Nanobody Mutations Against a BON Domain

The surface this nanobody covers combines a loop near the target's N-terminus, the face of the helix that follows, and part of a second helix with its neighboring loop. The target is a BON domain-containing protein from a Chloroflexota bacterium. Every structure and every effect on binding described here is predicted by computation, not measured.

Target sequence: MNEPIYNLQHQIQAAFMEDRDMKDYGIEVLDSNGIVTLRGTVPTQAIGDRAEAIVREMDGVTSVINELDVV

Starting nanobody: QVQLVESGGGSVQAGGSLRLSCAASGNILSLAIAGWFRQGPGKEREGVASIITGSRETYYTDSVKGRFTISQDNAKNTIYLQMNSLKPEDTAMYFCAGLSFSRTGGSIKPDKEYWGRGTQVTVSS

Structure prediction before any mutation:
């Protein structure tokens, strides 16, 4: 059963919105038992790295697969 | 801190509609995620819907998709749950909840949970 507030994907999206340097870039977040995949496009490598860093710090994340493309 | 107060519960026949309100005493944007949980008779509490307050992105449990809509009014500092096509199995105590995040050492993580006292929704067949 999905728990809306405690859903890891949902919390990651909320963390992006709370971060001062992140904007809503439409990053797709896919969670499989703590293995989180990030997909989409970002304007700079720094933004992509920041997104990954945010995810790695979340409780319940064991690894991050960063598939973001810089455009 | 933030206090959450639900209203709008009541009794309705199956197929009917109700709109729940969750008024926040503080700034609703201080909650990174807000949402609704429910607990029916003899059941565990379950999540119903949530909204990311900054982006308005929403999430719903499967059993309410297409029937319930969560929304946010920043001017009124309130989160709503519009419940349509109600079924007897939607009968439950409905709780508003919110989750704040903290910014410590560059990390942004869940911090505090806030819960209302609940409002009863009863759907008769």

Numbering runs sequentially along each chain, without an antibody numbering scheme. All mutations are in the binder, and each design is compared with the parent sequence, the best one up to that point.

What does I33G+G98L+I108P do? In the binder, I33 lies against target I5, H10, Q11 and A14, G98 grazes I5, and I108 rests on A15, E18 and D19. The design ranks far lower, with no reliable pose. Losing both isoleucines probably strips away nonpolar packing, though the individual effects cannot be separated.

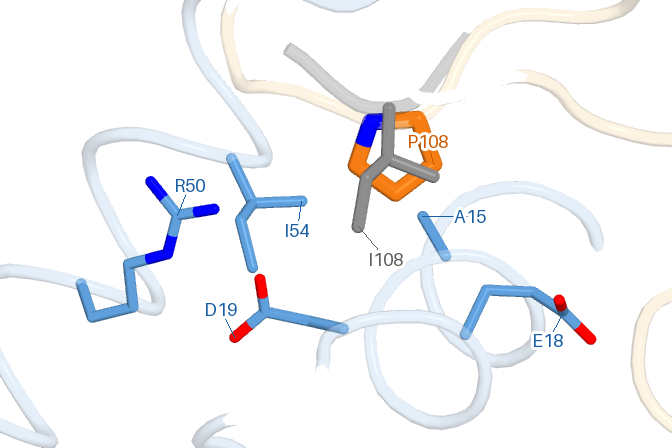
I108P overlaid on the parent pose near target A15, E18 and D19, with the old side chain gray, the new one orange and target residues blue. Here and below, any dashes link polar atoms that lie close in one sampled model; only those that persist from model to model count as bonds in the text.

How does G106D fare, at a CDR3 glycine that only brushes target R50? It is predicted to bind better and becomes the parent sequence. D106 makes a backbone hydrogen bond to R50, while binder R103 and K109 gain salt bridges to target D19 and D59. Aspartate may steady the loop, and its charge suits the nearby arginine.

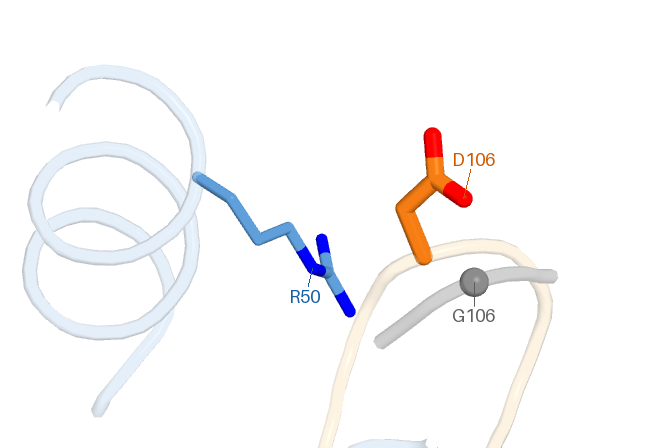
G106D beside target R50.

What follows from S50G+F101Y+P110N? Binder S50 sits on target P4, F101 covers Q11, A14 and A15, and P110 lightly touches Q11 and M58. The predicted effect is strongly negative. Y101 hydrogen-bonds to the target's Q11 backbone, but G50 and N110 make little contact and binder K109 loses its salt bridge. Removing proline may also loosen CDR3.

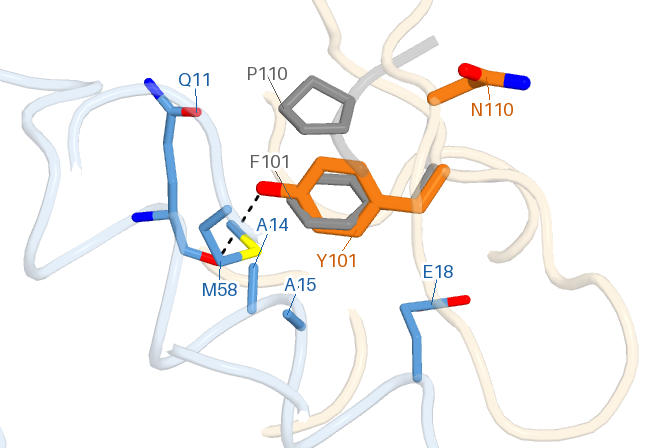
F101Y and P110N with target Q11, A14, A15, E18 and M58.

Does R103Q help or hurt? This binder arginine pairs with target D19 but also lies near the like charges of R20 and R50. The mutation is expected to hurt. Q103 only skims D19 and R50, so the lost attraction seems to outweigh any relief from repulsion.

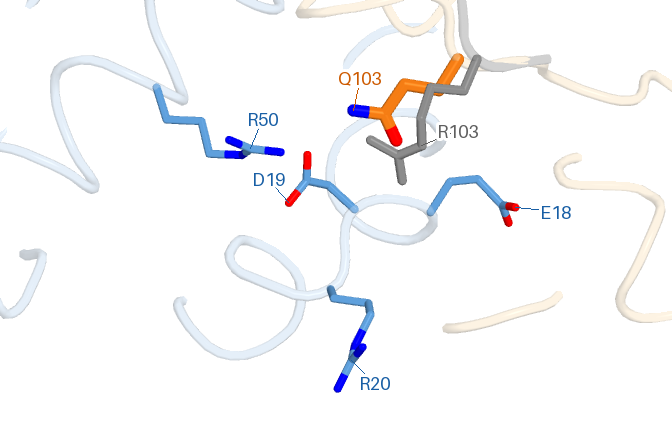
R103Q among target E18, D19, R20 and R50.

Where does I52W+Y59T+E113V rank? Binder I52 contacts target Q13, A14 and M17, Y59 leans on H10, and E113 touches and hydrogen-bonds to Y6. It ranks far below the parent sequence and has no dependable pose. Tryptophan may crowd the helix while the other replacements give up contacts, but no single cause is established.

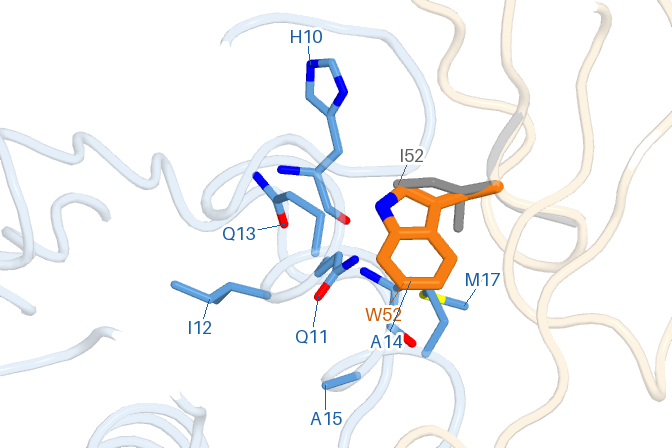
I52W overlaid on the parent pose near target H10, Q13, A14 and M17.

What about G54I+K109S+E113W? Binder G54 grazes target M17, and E113 engages Y6. Binder K109 lies along target E57, hydrogen-bonds to its backbone and pairs with D59. This is a much poorer predicted binder. The new isoleucine reaches target E18, but S109 retains only faint contacts and W113 has no steady partner. Lost polar interactions at both CDR3 positions are a plausible cause.

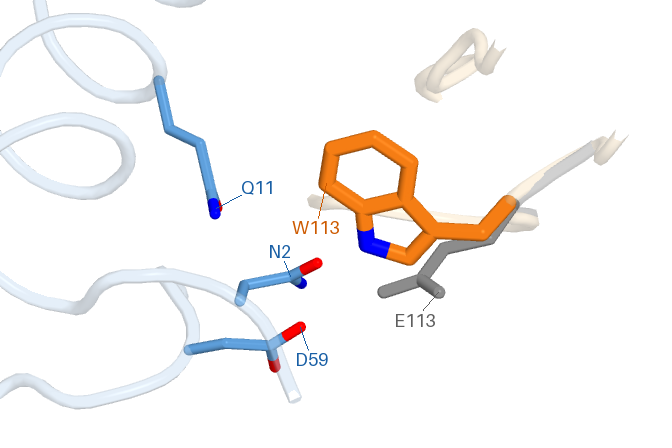
E113W with target N2, Q11 and D59, the old binder overlaid on the new pose.

Can arginine stand in for lysine in K109R, where the binder meets target E57 and D59? The design ranks lower. R109 just brushes target E57 and M58, without the hydrogen bond or salt bridge, and binder R103 loses its pairing with D19. The charge is unchanged, so lysine's shape probably matters.

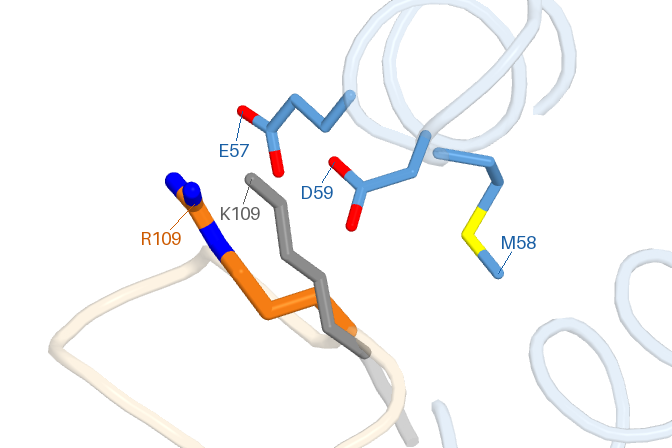
K109R beside target E57, M58 and D59.

What is the effect of A97G, at a binder alanine that scarcely reaches target I5? It is predicted to bind worse. Glycine keeps the same faint contact, which leaves the result unexplained locally. Added flexibility at the base of CDR3 might account for it, and for binder R103 parting from target D19.

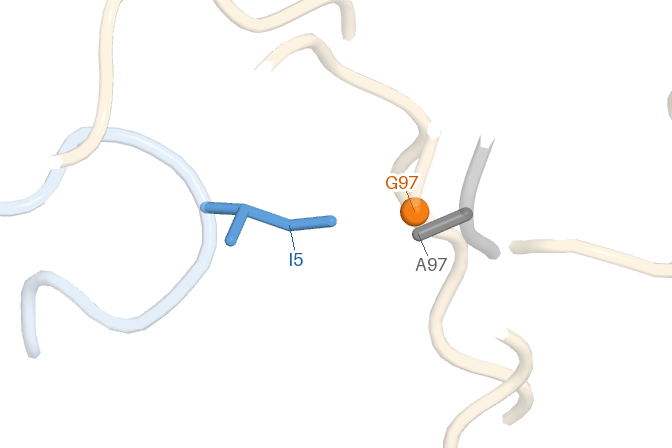
A97G near target I5.

How does I52A+G54W+Y59Q compare? In CDR2, I52 lies on target Q13, A14 and M17, G54 is at the edge of M17, and Y59 meets H10. The design ranks much lower and yields no trustworthy pose. Trimming two packing side chains while inserting a bulky one may spoil the fit to the helix.

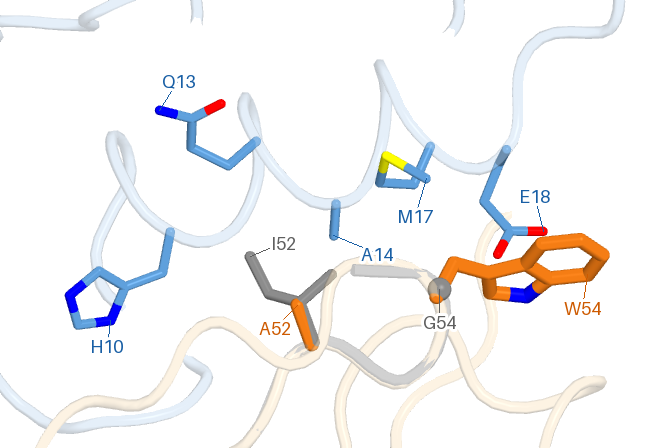
G54W and I52A overlaid on the parent pose near target H10, Q13, A14, M17 and E18.

What happens with L29Y+A32D+I108H? Binder L29 grazes target E18, A32 rests against it, and I108 spans A15, E18 and D19. The combination is expected to hurt greatly, and its pose is uncertain. Aspartate beside the acidic E18 could be repelled, although either other mutation may contribute.

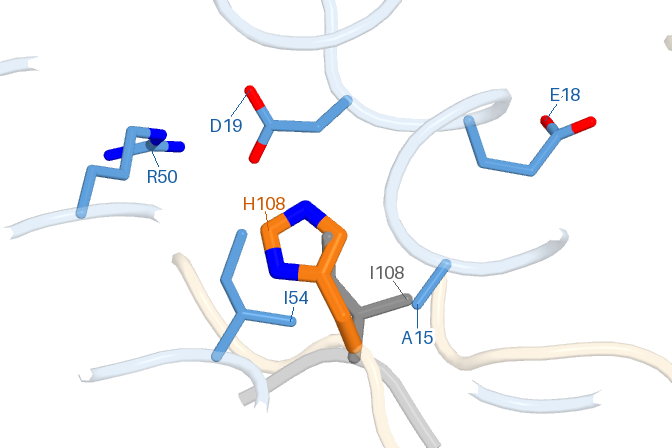
I108H near target A15, E18 and D19.

What does E113W do alone, replacing the binder glutamate that hydrogen-bonds to target Y6? It is predicted to bind far worse. W113 lies against Y6 without that bond, the pose shifts, and binder R103 and I108 lose contacts with target D19 and A15. The large ring seems to displace the binder, and it could by itself explain the result of G54I+K109S+E113W.

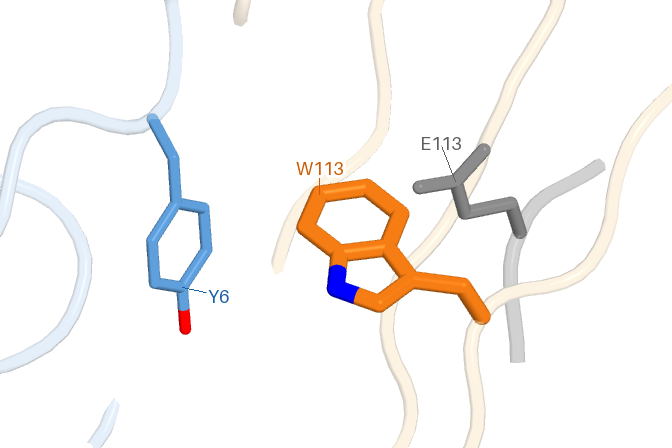
E113W beside target Y6.

How does S50T+G54R+S55G perform? Binder S50 contacts target P4, while G54 grazes M17 and S55 rests on it. The design ranks higher, and all three mutations enter the parent sequence. T50 fits against target Y6 and H10, R54 lies along M17 and forms a salt bridge with E18, and G55 makes little contact. The added packing and charge pairing probably help, though the credit cannot be divided. Binder R103 loses its bridge to target D19, so that bridge appears dispensable.

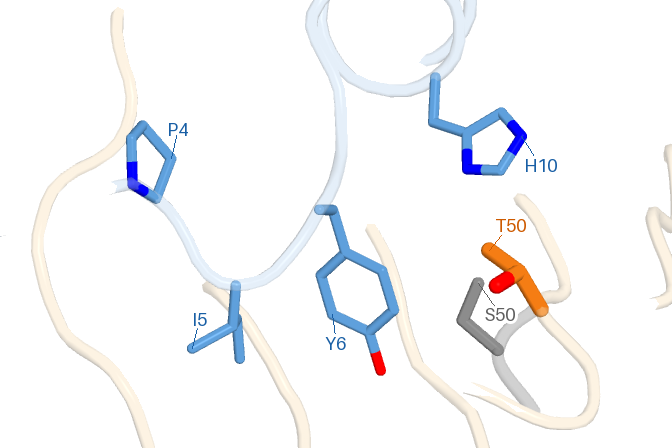
S50T with target P4, I5, Y6 and H10.

What comes of F101M, where the binder's ring covers target Q11, A14 and A15? The predicted effect is positive, and the mutation is carried forward. M101 contacts target Q11 and E18, and binder P110 now reaches P4. A flexible nonpolar chain may follow the helix more easily than a rigid ring.

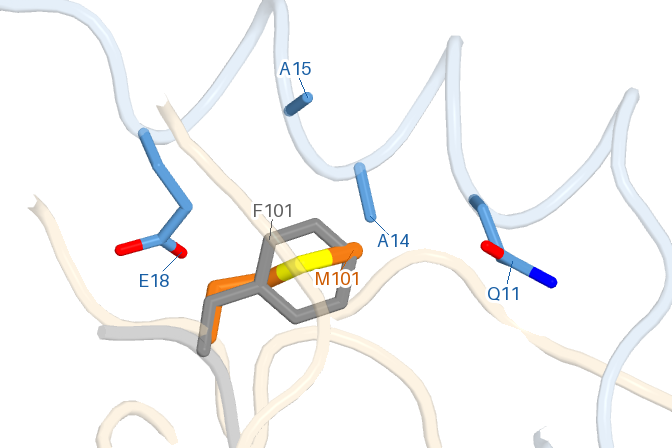
F101M with target Q11, A14, A15 and E18.

What is the result of I33S, at the CDR1 residue lying against target Y6, H10, Q11 and A14? It is a far poorer predicted binder. S33 hydrogen-bonds to H10 but gives up the other contacts, and binder G35 loses a backbone hydrogen bond to target Y6. A new polar bond apparently cannot replace nonpolar bulk at this central spot.

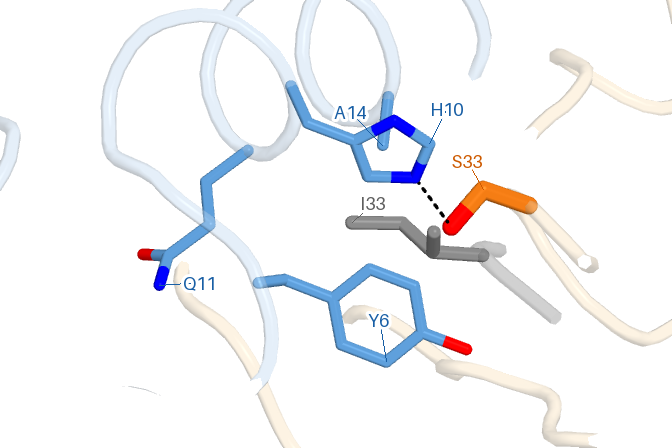
I33S among target Y6, H10, Q11 and A14.

Where does A97L+G98Q+L99F land? Binder A97 makes a backbone hydrogen bond to target Y6, G98 skims I5 and Y6, and L99 presses on Y6. It ranks far lower, with no convincing pose. Three enlarged neighbors may leave too little room for the target's N-terminal loop.

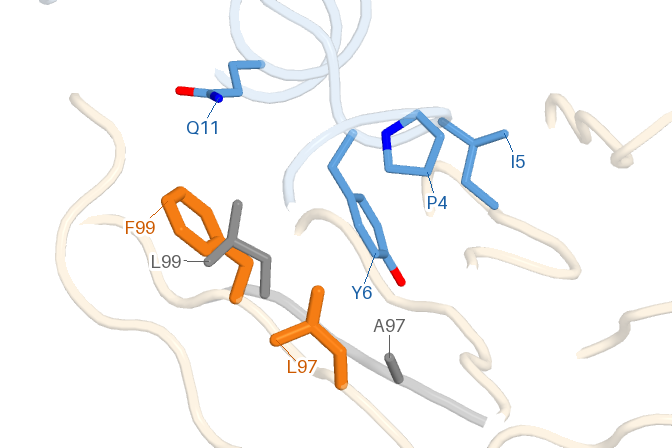
L99F and A97L near target P4, I5, Y6 and Q11.

What does E57I+M101F+D106G change? Binder E57 sits near the like charge of target D24, M101 contacts Q11 and E18, and D106 has its backbone bond to R50. The design ranks about the same, and the parent sequence stays. I57 makes only slight contacts, F101 returns to target Q11, A14 and A15, and G106 loses the bond. Undoing two earlier gains costs surprisingly little, suggesting that their value depends on the surrounding sequence.

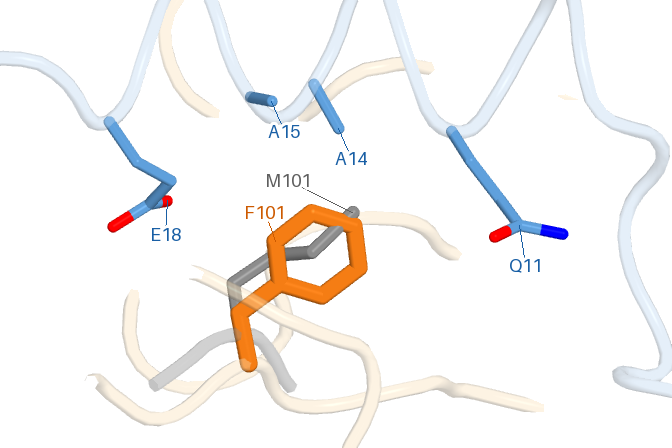
M101F with target Q11, A14, A15 and E18.

And what of E57I alone, replacing the binder glutamate near target D24? Predicted binding is essentially unchanged, so the mutation is not kept. I57 merely brushes target Q13. The repulsion was probably weak, and isoleucine offers no evident gain to offset the two reversions in the previous design.

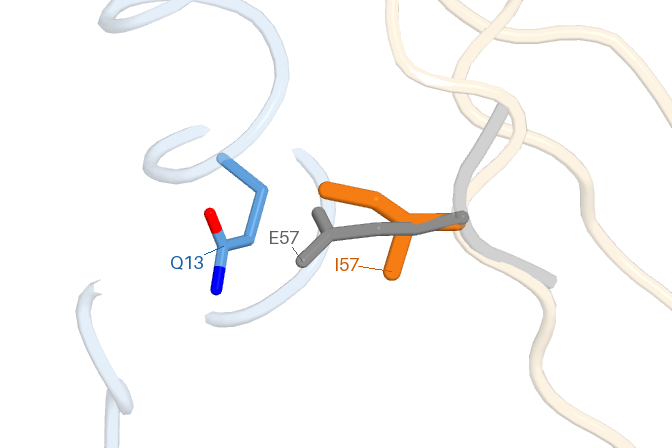
E57I near target Q13.

How does Y59L fare, where the binder tyrosine lies across target Q9 and H10? It is predicted to bind much worse. L59 reaches only H10, binder I33 and T50 lose their packing on that histidine, and binder G35 loses its bond to target Y6. The broad ring probably helps seat the neighboring residues.

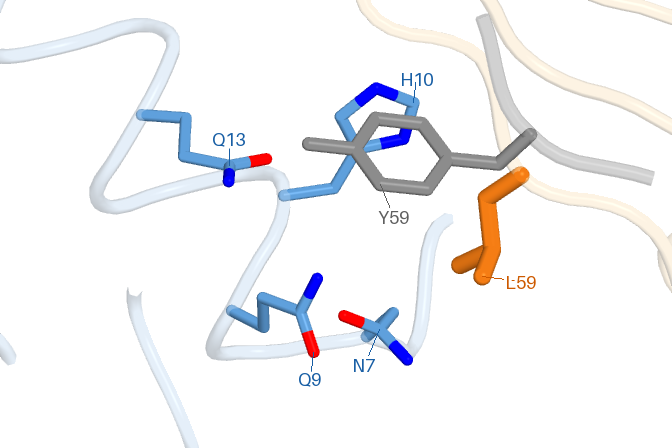
Y59L with target N7, Q9, H10 and Q13.

What does T50I do to a binder position that meets target Y6 and H10? The predicted effect is strongly negative. I50 touches the same residues, but binder G35, I52 and P110 lose contacts with target Y6, H10 and P4, respectively. The larger side chain may wedge the surfaces apart.

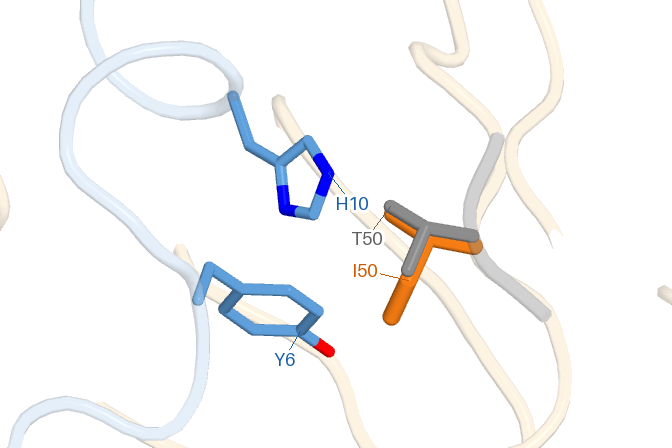
T50I beside target Y6 and H10.

The best design overall carries S50T+G54R+S55G+F101M+G106D. It ranks far above the starting nanobody, and its interface is predicted with confidence.

Final nanobody: QVQLVESGGGSVQAGGSLRLSCAASGNILSLAIAGWFRQGPGKEREGVATIITRGRETYYTDSVKGRFTISQDNAKNTIYLQMNSLKPEDTAMYFCAGLSMSRTGDSIKPDKEYWGRGTQVTVSS

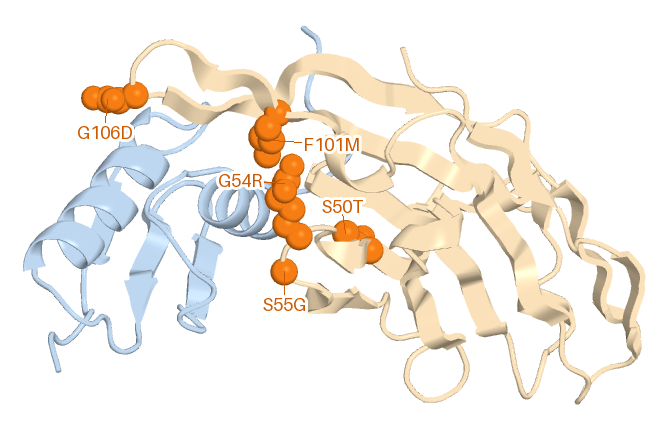
The final complex, with the target pale blue, the binder pale orange and side chains that differ from the start as orange spheres.

The predictions favor a close fit around target I5, Y6 and the helix face from Q9 to E18. At the center, they favor a branched nonpolar side chain at binder position 33, an aromatic ring at 59 and a compact threonine at 50. Binder F37 and L99 pack against the N-terminal loop, while G35 and A97 hydrogen-bond to target Y6 through their backbones. Binder I52 and I108 add helix contacts, though neither was mutated alone.

Around this center, the predictions favor well-placed charges: binder R54 by target E18, R103 near E18 and D19, and K109 by D59. Methionine at binder 101 and aspartate at 106 each helped predicted binding when introduced, but seem less essential, and binder 57 accepts glutamate or isoleucine. The changes to avoid are shrinking binder 33, 59 or 97, putting isoleucine at 50 or tryptophan at 113, replacing R103 with glutamine, and assuming that arginine can substitute for lysine at 109.